How can a protein grip a surface that is oily in some places and polar in others? That is the problem posed by this site on inositol monophosphatase from Bartonella. Its strands and a helix carry leucine, valine and phenylalanine side chains, while its loops include acidic residues. Burying nonpolar groups is generally favorable, but polar groups need new partners when they lose their water.

The target, possibly one domain of the protein: MTETNEKKQYLHLVFGGELKNLKSNQFKNPDDLDVVGIFSSYQSAKEAWQAKAQSSVDNALQRYYIVDLHQFLDTETGDAE

The starting binder, a 120-residue nanobody: QLQLVETGGGLVKPGGSLRLSCVVSGFTSKSNINAWVRQAPGKELEWVSDILSNGGTAYYADSVKGRFTISTDNAKNTLYLQMSSLKPEDTAVYYCARLEIIGLRLRAYWGQGTQVTVSS

This is the structural model for those sequences.
Amino acid sequence: MTETNEKKQYLHLVFGGELKNLKSNQFKNPDDLDVVGIFSSYQSAKEAWQAKAQSSVDNALQRYYIVDLHQFLDTETGDAE
Amino acid sequence: QLQLVETGGGLVKPGGSLRLSCVVSGFTSKSNINAWVRQAPGKELEWVSDILSNGGTAYYADSVKGRFTISTDNAKNTLYLQMSSLKPEDTAVYYCARLEIIGLRLRAYWGQGTQVTVSS
Repeated sequence: MTETNEKKQYLHLVFGGELKNLKSNQFKNPDDLDVVGIFSSYQSAKEAWQAKAQSSVDNALQRYYIVDLHQFLDTETGDAE
Repeated sequence: QLQLVETGGGLVKPGGSLRLSCVVSGFTSKSNINAWVRQAPGKELEWVSDILSNGGTAYYADSVKGRFTISTDNAKNTLYLQMSSLKPEDTAVYYCARLEIIGLRLRAYWGQGTQVTVSS
């Protein structure tokens, strides 16, 4: 497996949820996350992320993230944590 | 820990069909992504298809659109890939994958793979 596959299909996951507190890296309810979608362009993912961030502006604990799924293709093991 | 086991691979002639199955066992979250990834001889890993657990929204690589269908049976904890109109270039080892959201990170779990060979 090569180190990078930059010209292949890039997939971007957008998900979010409420953090336990402002300094936490843990969700309050990890089994009830808002899995927004998987997008084949960064621009589409960014637009979805921005829409969710705007709709939750009154809750500082509600956070959304974009994750590049292509990075998991660079892992030679099945358990990349 | 999760375990994923693929079945349904084999040898098929061009134009044929196969259904791959992936049985997932172990503890899992409600918020997850199920995927099929393949590696053809001498090629890099390729995302083939994925499906979100919460809505059934599916993604397909351009190379398989219209020919492959991803689905799940939540009662059986099983992920499927229905492959139709198979071509020699679909020859690959097919892996199922489960992506679970843990903290602010994803954790990927992989099966061992099943060989699909499309040849006369």

None of these binders has been made or assayed, so all structures and binding effects are predictions. Numbering runs sequentially along each chain, not by an antibody scheme. Every mutation is in the binder, whose variable loops are CDR1, CDR2 and CDR3. Each mutant is built from and compared with the reference, the best design so far. At first this is the starting nanobody, which cannot be placed reliably on the target.

## Mutant 1

What happens with glutamine in place of Ile33 in CDR1 and phenylalanine in place of Leu106 in CDR3?

Result: Computed binding goes down, and the pair is dropped. One mutation adds polarity and the other aromatic bulk, but neither is isolated, and there is no dependable pose to explain the loss.

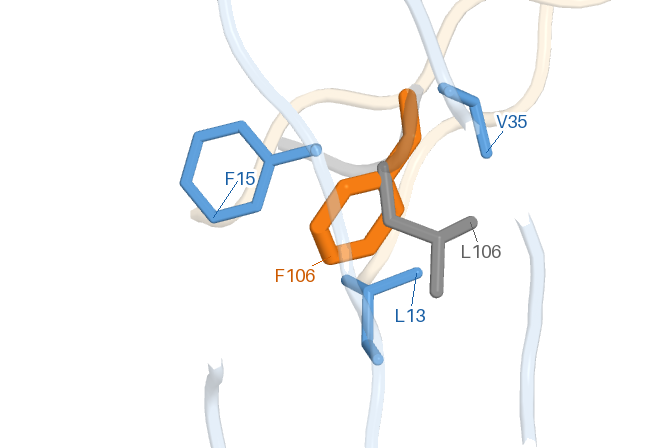
Phenylalanine in place of Leu106 near target Leu13, Phe15 and Val35, with the old binder overlaid on the new pose (old side chain gray, new orange, target residues blue). Dashes in these pictures mark polar contacts in a single prediction; the text follows the consensus of the predictions, so the two can differ.

## Mutant 2

What does asparagine in place of Ile33 do by itself?

Result: It is predicted to be damaging, so isoleucine stays. Contacts remain uncertain, but a loss on trading a hydrocarbon for a small amide suggests that this CDR1 position prefers a nonpolar side chain.

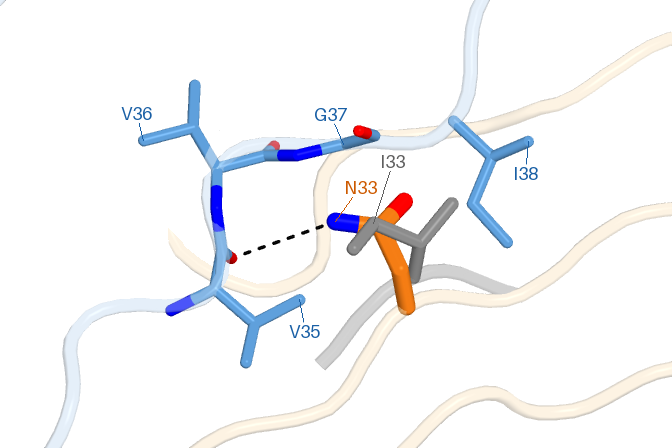
Asparagine in place of Ile33 near target Val35 to Ile38, with the old binder overlaid on the new pose.

## Mutant 3

How does the binder fare with glutamine in place of Lys30 in CDR1 and valine in place of Ile102 in CDR3?

Result: Predicted binding is unchanged, and the reference stands. Gln30 only grazes target Asp31, and Val102 finds no lasting partner, so neither seems to contribute much.

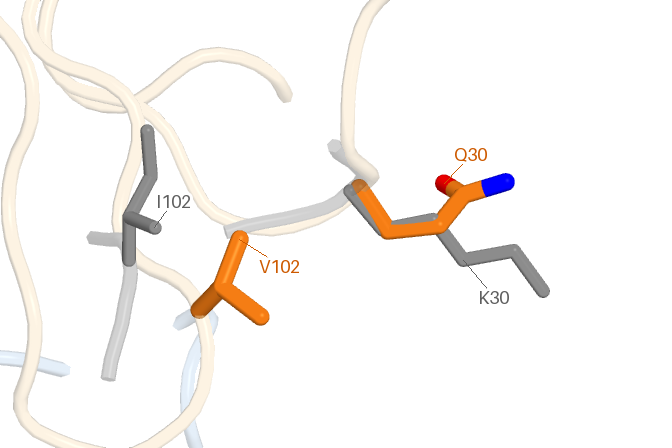
Glutamine in place of Lys30 and valine in place of Ile102, with the old binder overlaid on the new pose and no target residue close enough to draw.

## Mutant 4

Does leucine in place of Ile33 make a difference?

Result: The mutation is predicted to be tolerated, but is not kept. No reliable pose emerges, though leucine preserves the size and oiliness of isoleucine, which fits a nonpolar preference here.

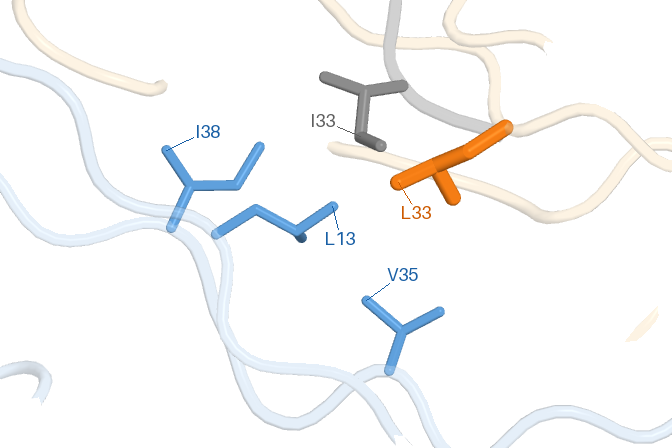
Leucine in place of Ile33, with target Leu13, Val35 and Ile38.

## Mutant 5

What follows from valine in place of Lys30 and aspartate in place of Leu106?

Result: The predicted effect is negative, and both are discarded. CDR1 loses a positive charge while CDR3 gains a negative one. Burying aspartate could be costly, but without a trustworthy pose this is conjecture.

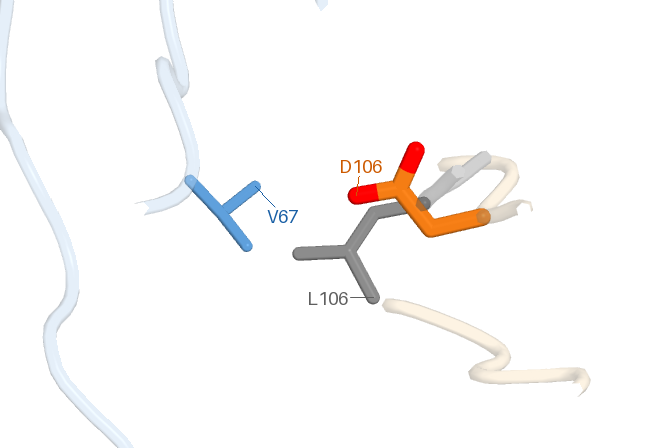
Aspartate in place of Leu106 near target Val67, with the old binder overlaid on the new pose.

## Mutant 6

What about methionine in place of Leu52 in CDR2 and tyrosine in place of Ile101 in CDR3?

Result: Computed binding stays level, and neither is adopted. With a more flexible chain at one position and an aromatic ring at the other, the binder's placement is still unresolved.

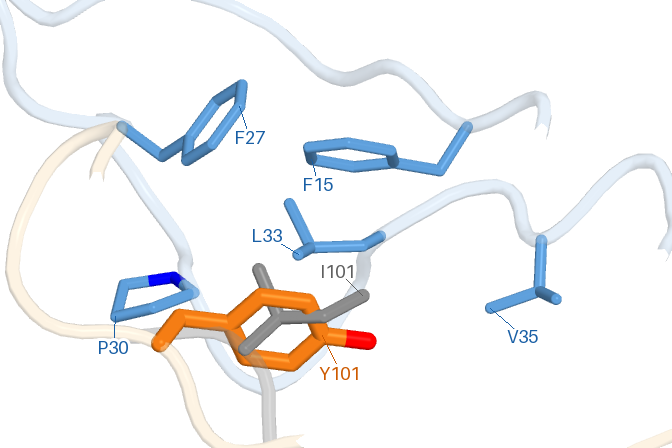
Tyrosine in place of Ile101, with target Phe15, Phe27, Pro30, Leu33 and Val35.

## Mutant 7

How does CDR3 respond to glutamine in place of Arg105 and arginine in place of Tyr109?

Result: Predicted binding is about the same, so the reference remains. The pair moves a positive charge along the loop, but neither new residue steadily touches the target, which may explain the indifference.

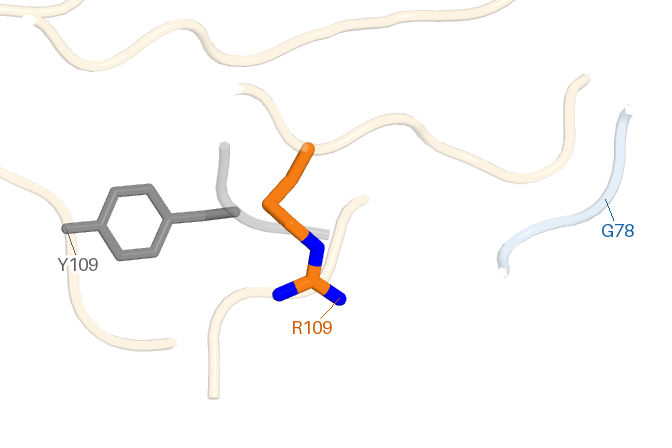
Arginine in place of Tyr109, with target Gly78.

## Mutant 8

What is the effect of valine in place of Asn54 in CDR2?

Result: The predicted effect is neutral, and asparagine stays. Swapping an amide for a small branched hydrocarbon leaves the pose too uncertain to assign contacts.

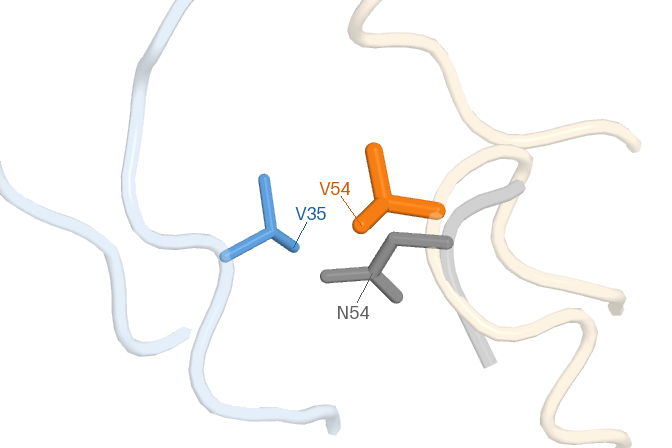
Valine in place of Asn54, with target Val35.

## Mutant 9

What comes of phenylalanine in place of Asn54, together with lysine in place of Arg105?

Result: The pair is predicted to be tolerated, without displacing the reference. Phe54 merely brushes target Asp31, an unpromising partner for a nonpolar ring. Lys105 keeps the positive charge but makes no stable contact.

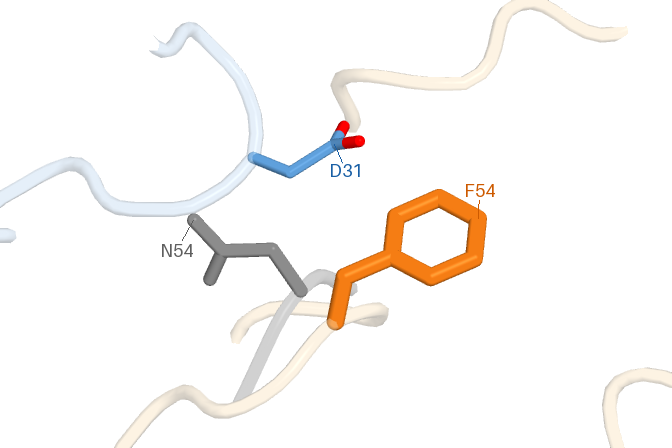
Phenylalanine in place of Asn54 near target Asp31, with the old binder overlaid on the new pose.

## Mutant 10

How do valine in place of Ile33 and aspartate in place of Leu106 act together?

Result: This is a poorer predicted binder and is set aside. No contacts can be trusted. Both mutants carrying Asp106 lose ground, which casts suspicion on the charge, although shortening residue 33 may also matter.

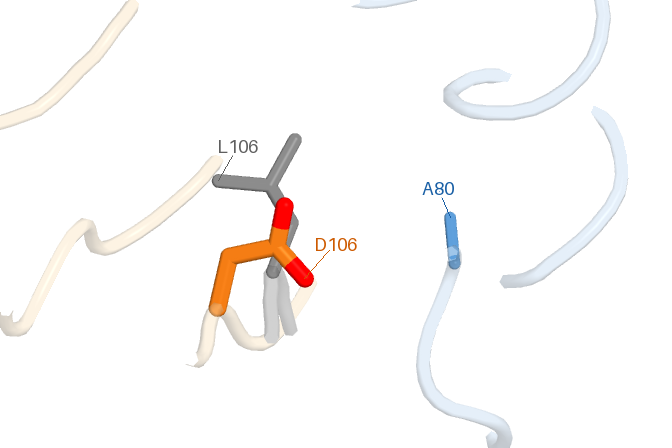
Aspartate in place of Leu106 near target Ala80, with the old binder overlaid on the new pose.

## Mutant 11

What happens with methionine in place of both Ile33 and Leu106?

Result: Predicted binding is unchanged, and neither is carried forward. Unlike the reference, this mutant has interpretable contacts. Met33 rests against target Leu13, Val35 and Ile38, and Met106 against target Leu13, Phe15 and Val67. Such oily surroundings could explain the earlier losses with amides at 33 and aspartate at 106.

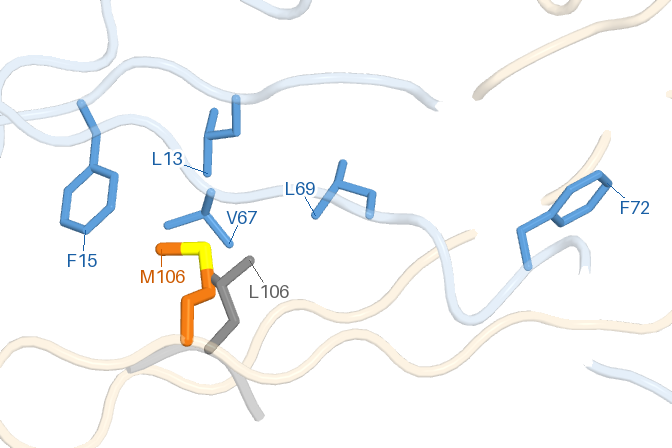
Methionine in place of Leu106, with target Leu13, Phe15, Val67, Leu69 and Phe72.

## Mutant 12

What do arginine in place of Ile102 and valine in place of Ala108 do in CDR3?

Result: Computed binding goes up, and this mutant becomes the reference. Where the start has no settled pose, Arg102 now lies against target Asp31 and forms a salt bridge with it. Val108 only skims target Glu76. Pairing with the acidic loop is the likelier cause, though this comparison does not separate the mutations.

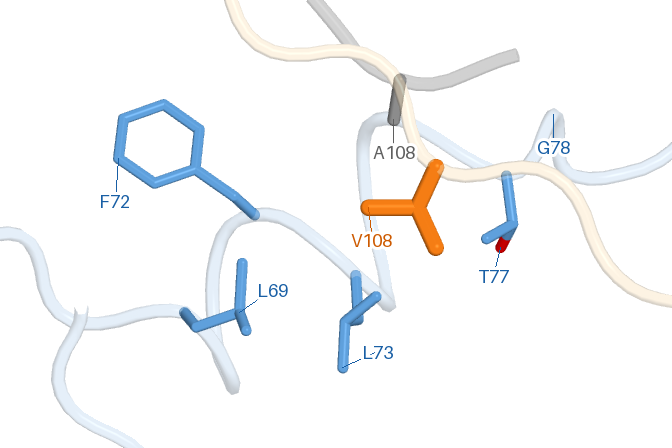
Valine in place of Ala108, with target Leu69, Phe72, Leu73, Thr77 and Gly78.

## Mutant 13

How does proline in place of Leu52 in CDR2 affect the binder?

Result: It is predicted to be advantageous and joins the reference. Leu52 sits against target Val35, whereas Pro52 has only glancing contact with target Val35 and Val36. The gains appear elsewhere: binder Ile33 and Tyr59 close onto target Gly37, and binder Asp50 hydrogen-bonds to the backbone of target Ile38. A compact, rigid proline may let these neighbors approach the target strand more closely.

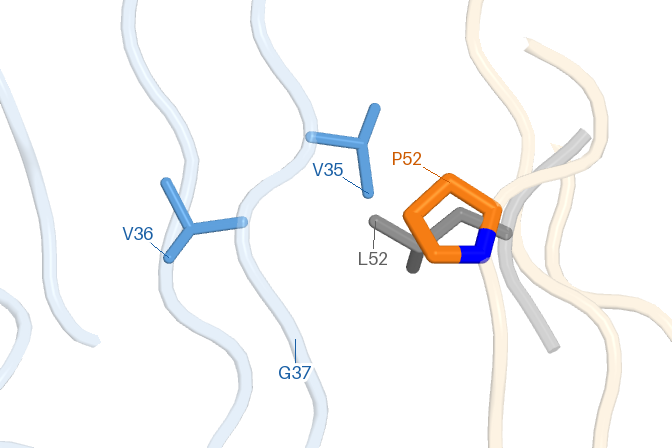
Proline in place of Leu52, with target Val35, Val36 and Gly37.

## Mutant 14

Does leucine in place of Arg105 in CDR3 matter?

Result: Computed binding holds steady, and arginine is retained. Neither side chain engages the target consistently, in keeping with the neutral mutants that carry glutamine or lysine here.

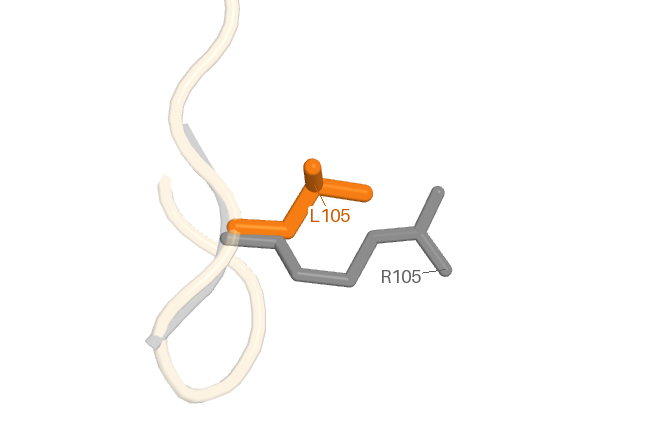
Leucine in place of Arg105, with no target residue close enough to draw.

## Mutant 15

What about tyrosine in place of Asn32 in CDR1 and isoleucine in place of Leu106 in CDR3?

Result: Predicted binding is reduced, and the pair is rejected. Before and after, residue 32 grazes target Val35 and residue 106 leans on target Leu13. However, binder Ser31 loses its backbone-to-backbone hydrogen bond with target Asp31. The bulky tyrosine next door may disturb CDR1, though it is not tested alone.

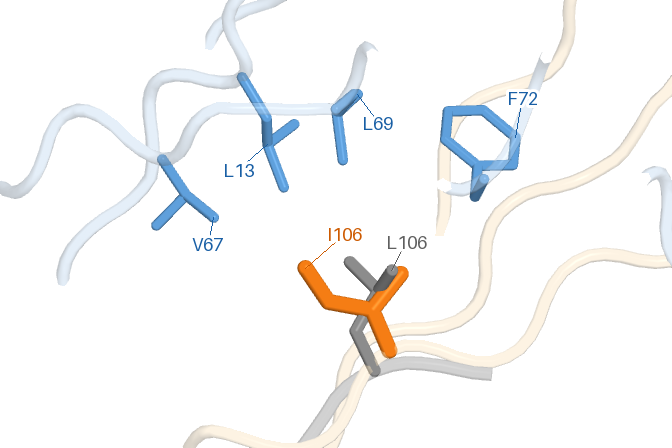
Isoleucine in place of Leu106, with target Leu13, Val67, Leu69 and Phe72.

## Mutant 16

What about phenylalanine in place of Leu104 and isoleucine in place of Leu106, both in CDR3?

Result: This is a better predicted binder, and both mutations enter the reference. Phe104 keeps leucine's contacts with target Phe15 and Phe27 and also reaches target Tyr65. Residue 106 still meets target Leu13. A larger ring plausibly fills this aromatic cluster better, but a contribution from Ile106 cannot be excluded.

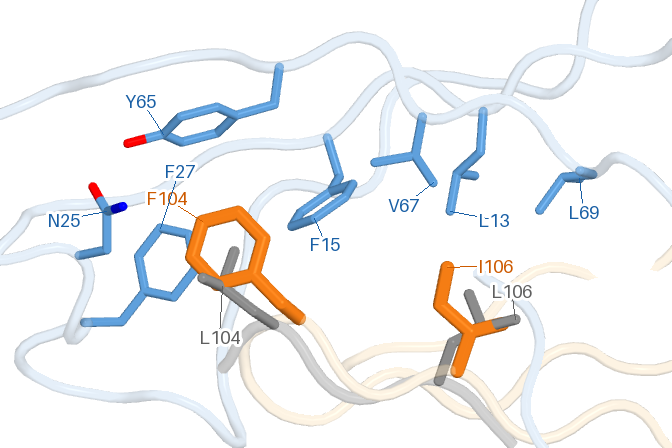
Phenylalanine in place of Leu104 and isoleucine in place of Leu106, with target residues including Leu13, Phe15, Phe27 and Tyr65.

## Mutant 17

What follows from tryptophan in place of Tyr59 in CDR2 and asparagine in place of Arg107 in CDR3?

Result: The predicted effect is neutral, so neither is kept. Tyr59 lies against target Gly37 and Phe39. Trp59 keeps the latter contact but trades the former for a hydrogen bond to the backbone of target Val36, while binder Glu44 picks up target Lys7. Residue 107 has no regular partner in either form. The gains and losses seem to cancel.

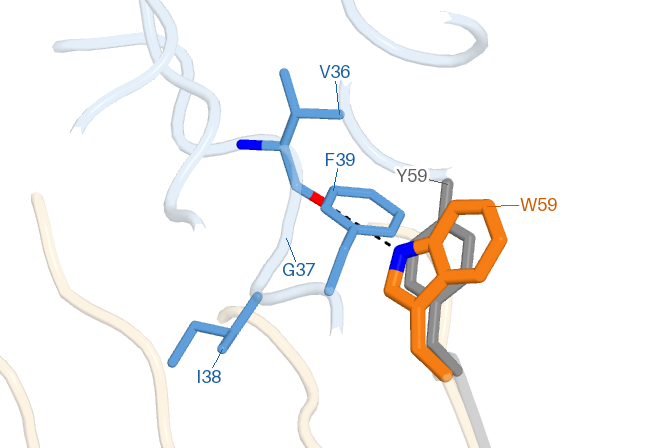
Tryptophan in place of Tyr59, with target Val36 to Phe39.

## Mutant 18

How does CDR1 respond to leucine in place of both Ser29 and Ser31?

Result: Computed binding goes down sharply, and both serines stay. Ser29 lightly touches target Asp31, a contact that Leu29 loses. Ser31 has a backbone-to-backbone hydrogen bond with target Asp31, and further hydrogen bonds to the backbone of target Asp31, Asp32 and Leu33. Leu31 still presses on target Leu33 and adds target Val35, but makes none of these bonds.

Elsewhere, binder Lys30, Ile33 and Val37 part from target Asp32, Gly37 and Leu73, respectively. A new hydrogen bond from binder Trp110 to the backbone of target Phe72 does not compensate. Losing the small, hydroxyl-bearing Ser31 is probably the main cause, although the two mutations are not separated.

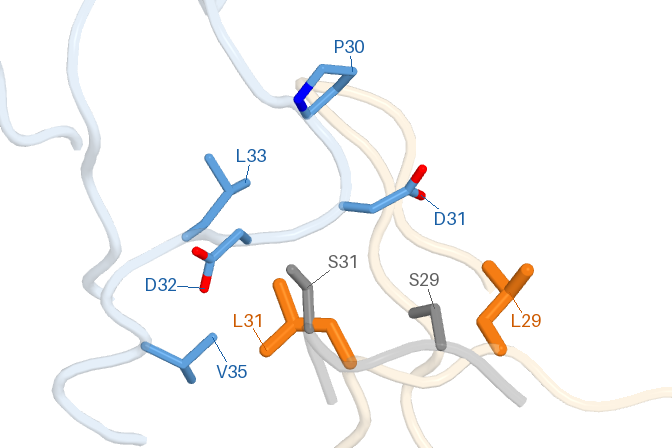
Leucine in place of Ser29 and Ser31, with target Pro30, Asp31, Asp32, Leu33 and Val35.

## Mutant 19

What is the effect of alanine in place of Val108, the residue this CDR3 position starts with?

Result: Predicted binding is unchanged, and the reference keeps valine. Either side chain rests on target Phe72, so valine's extra bulk seems dispensable. This points to Arg102 as the source of the gain in mutant 12, though the surrounding sequence now differs.

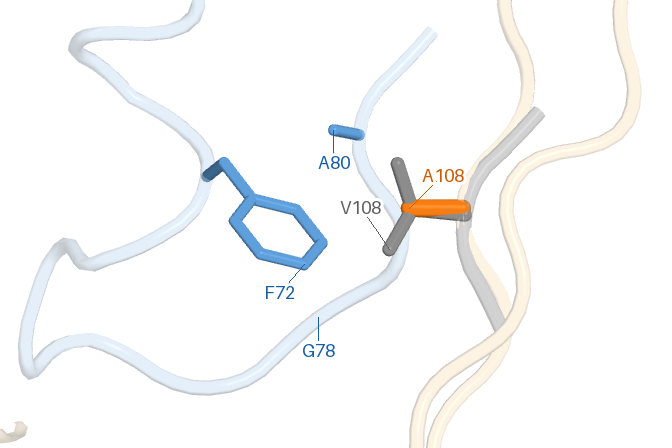
Alanine in place of Val108, with target Phe72, Gly78 and Ala80.

## The overall best design

Mutant 16 is the best of the series, a far better predicted binder than the start, with a confidently modelled interface. It differs from the start by carrying Pro52, Arg102, Phe104, Ile106 and Val108.

Its sequence: QLQLVETGGGLVKPGGSLRLSCVVSGFTSKSNINAWVRQAPGKELEWVSDIPSNGGTAYYADSVKGRFTISTDNAKNTLYLQMSSLKPEDTAVYYCARLEIRGFRIRVYWGQGTQVTVSS

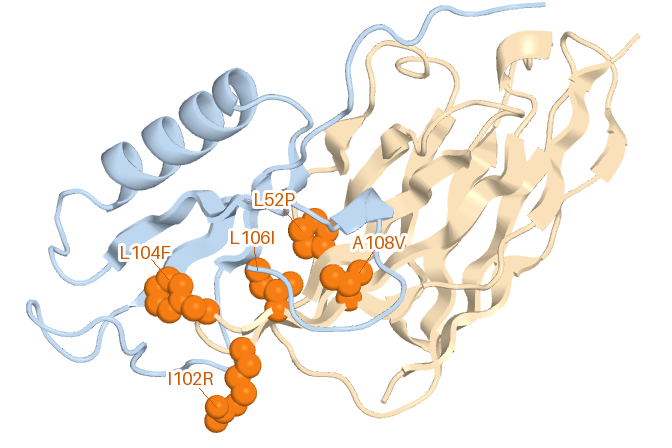
The whole final complex, with the target pale blue, the binder pale orange and the side chains that differ from the start as orange spheres.

## What does this target want from a binder?

At the target's acidic loop, the predictions favor polar partners: a small serine at binder position 31 to hydrogen-bond with the backbone, and arginine at 102 to pair with target Asp31. Binder Gly103 adds a backbone hydrogen bond to target Pro30.

Across the strands, they favor nonpolar side chains. Binder Ile33, Ile101 and Ile106 together cover target Leu13, Phe15, Val35 and Ile38, while an aromatic ring at 104 meets target Phe15, Phe27 and Tyr65. Proline at 52 appears to help binder Asp50 and Tyr59 reach the strand around target Gly37. On the helix, target Phe72 is covered by binder Leu99, Val108 and Trp110, and target Leu73 by the binder's framework residues Val37 and Leu45. Framework Trp47 extends the interface to target Gln9, Leu11 and Ser40.

Binder positions 105, 107 and 108 accept the substitutions tried with little predicted effect. The predictions argue against a polar amide at 33 and, less certainly because the mutations come in pairs, against aspartate at 106 and tyrosine at 32. Above all, they disfavor trading the CDR1 serines, with the hydrogen bonds Ser31 makes to the target backbone, for bulky, oily side chains.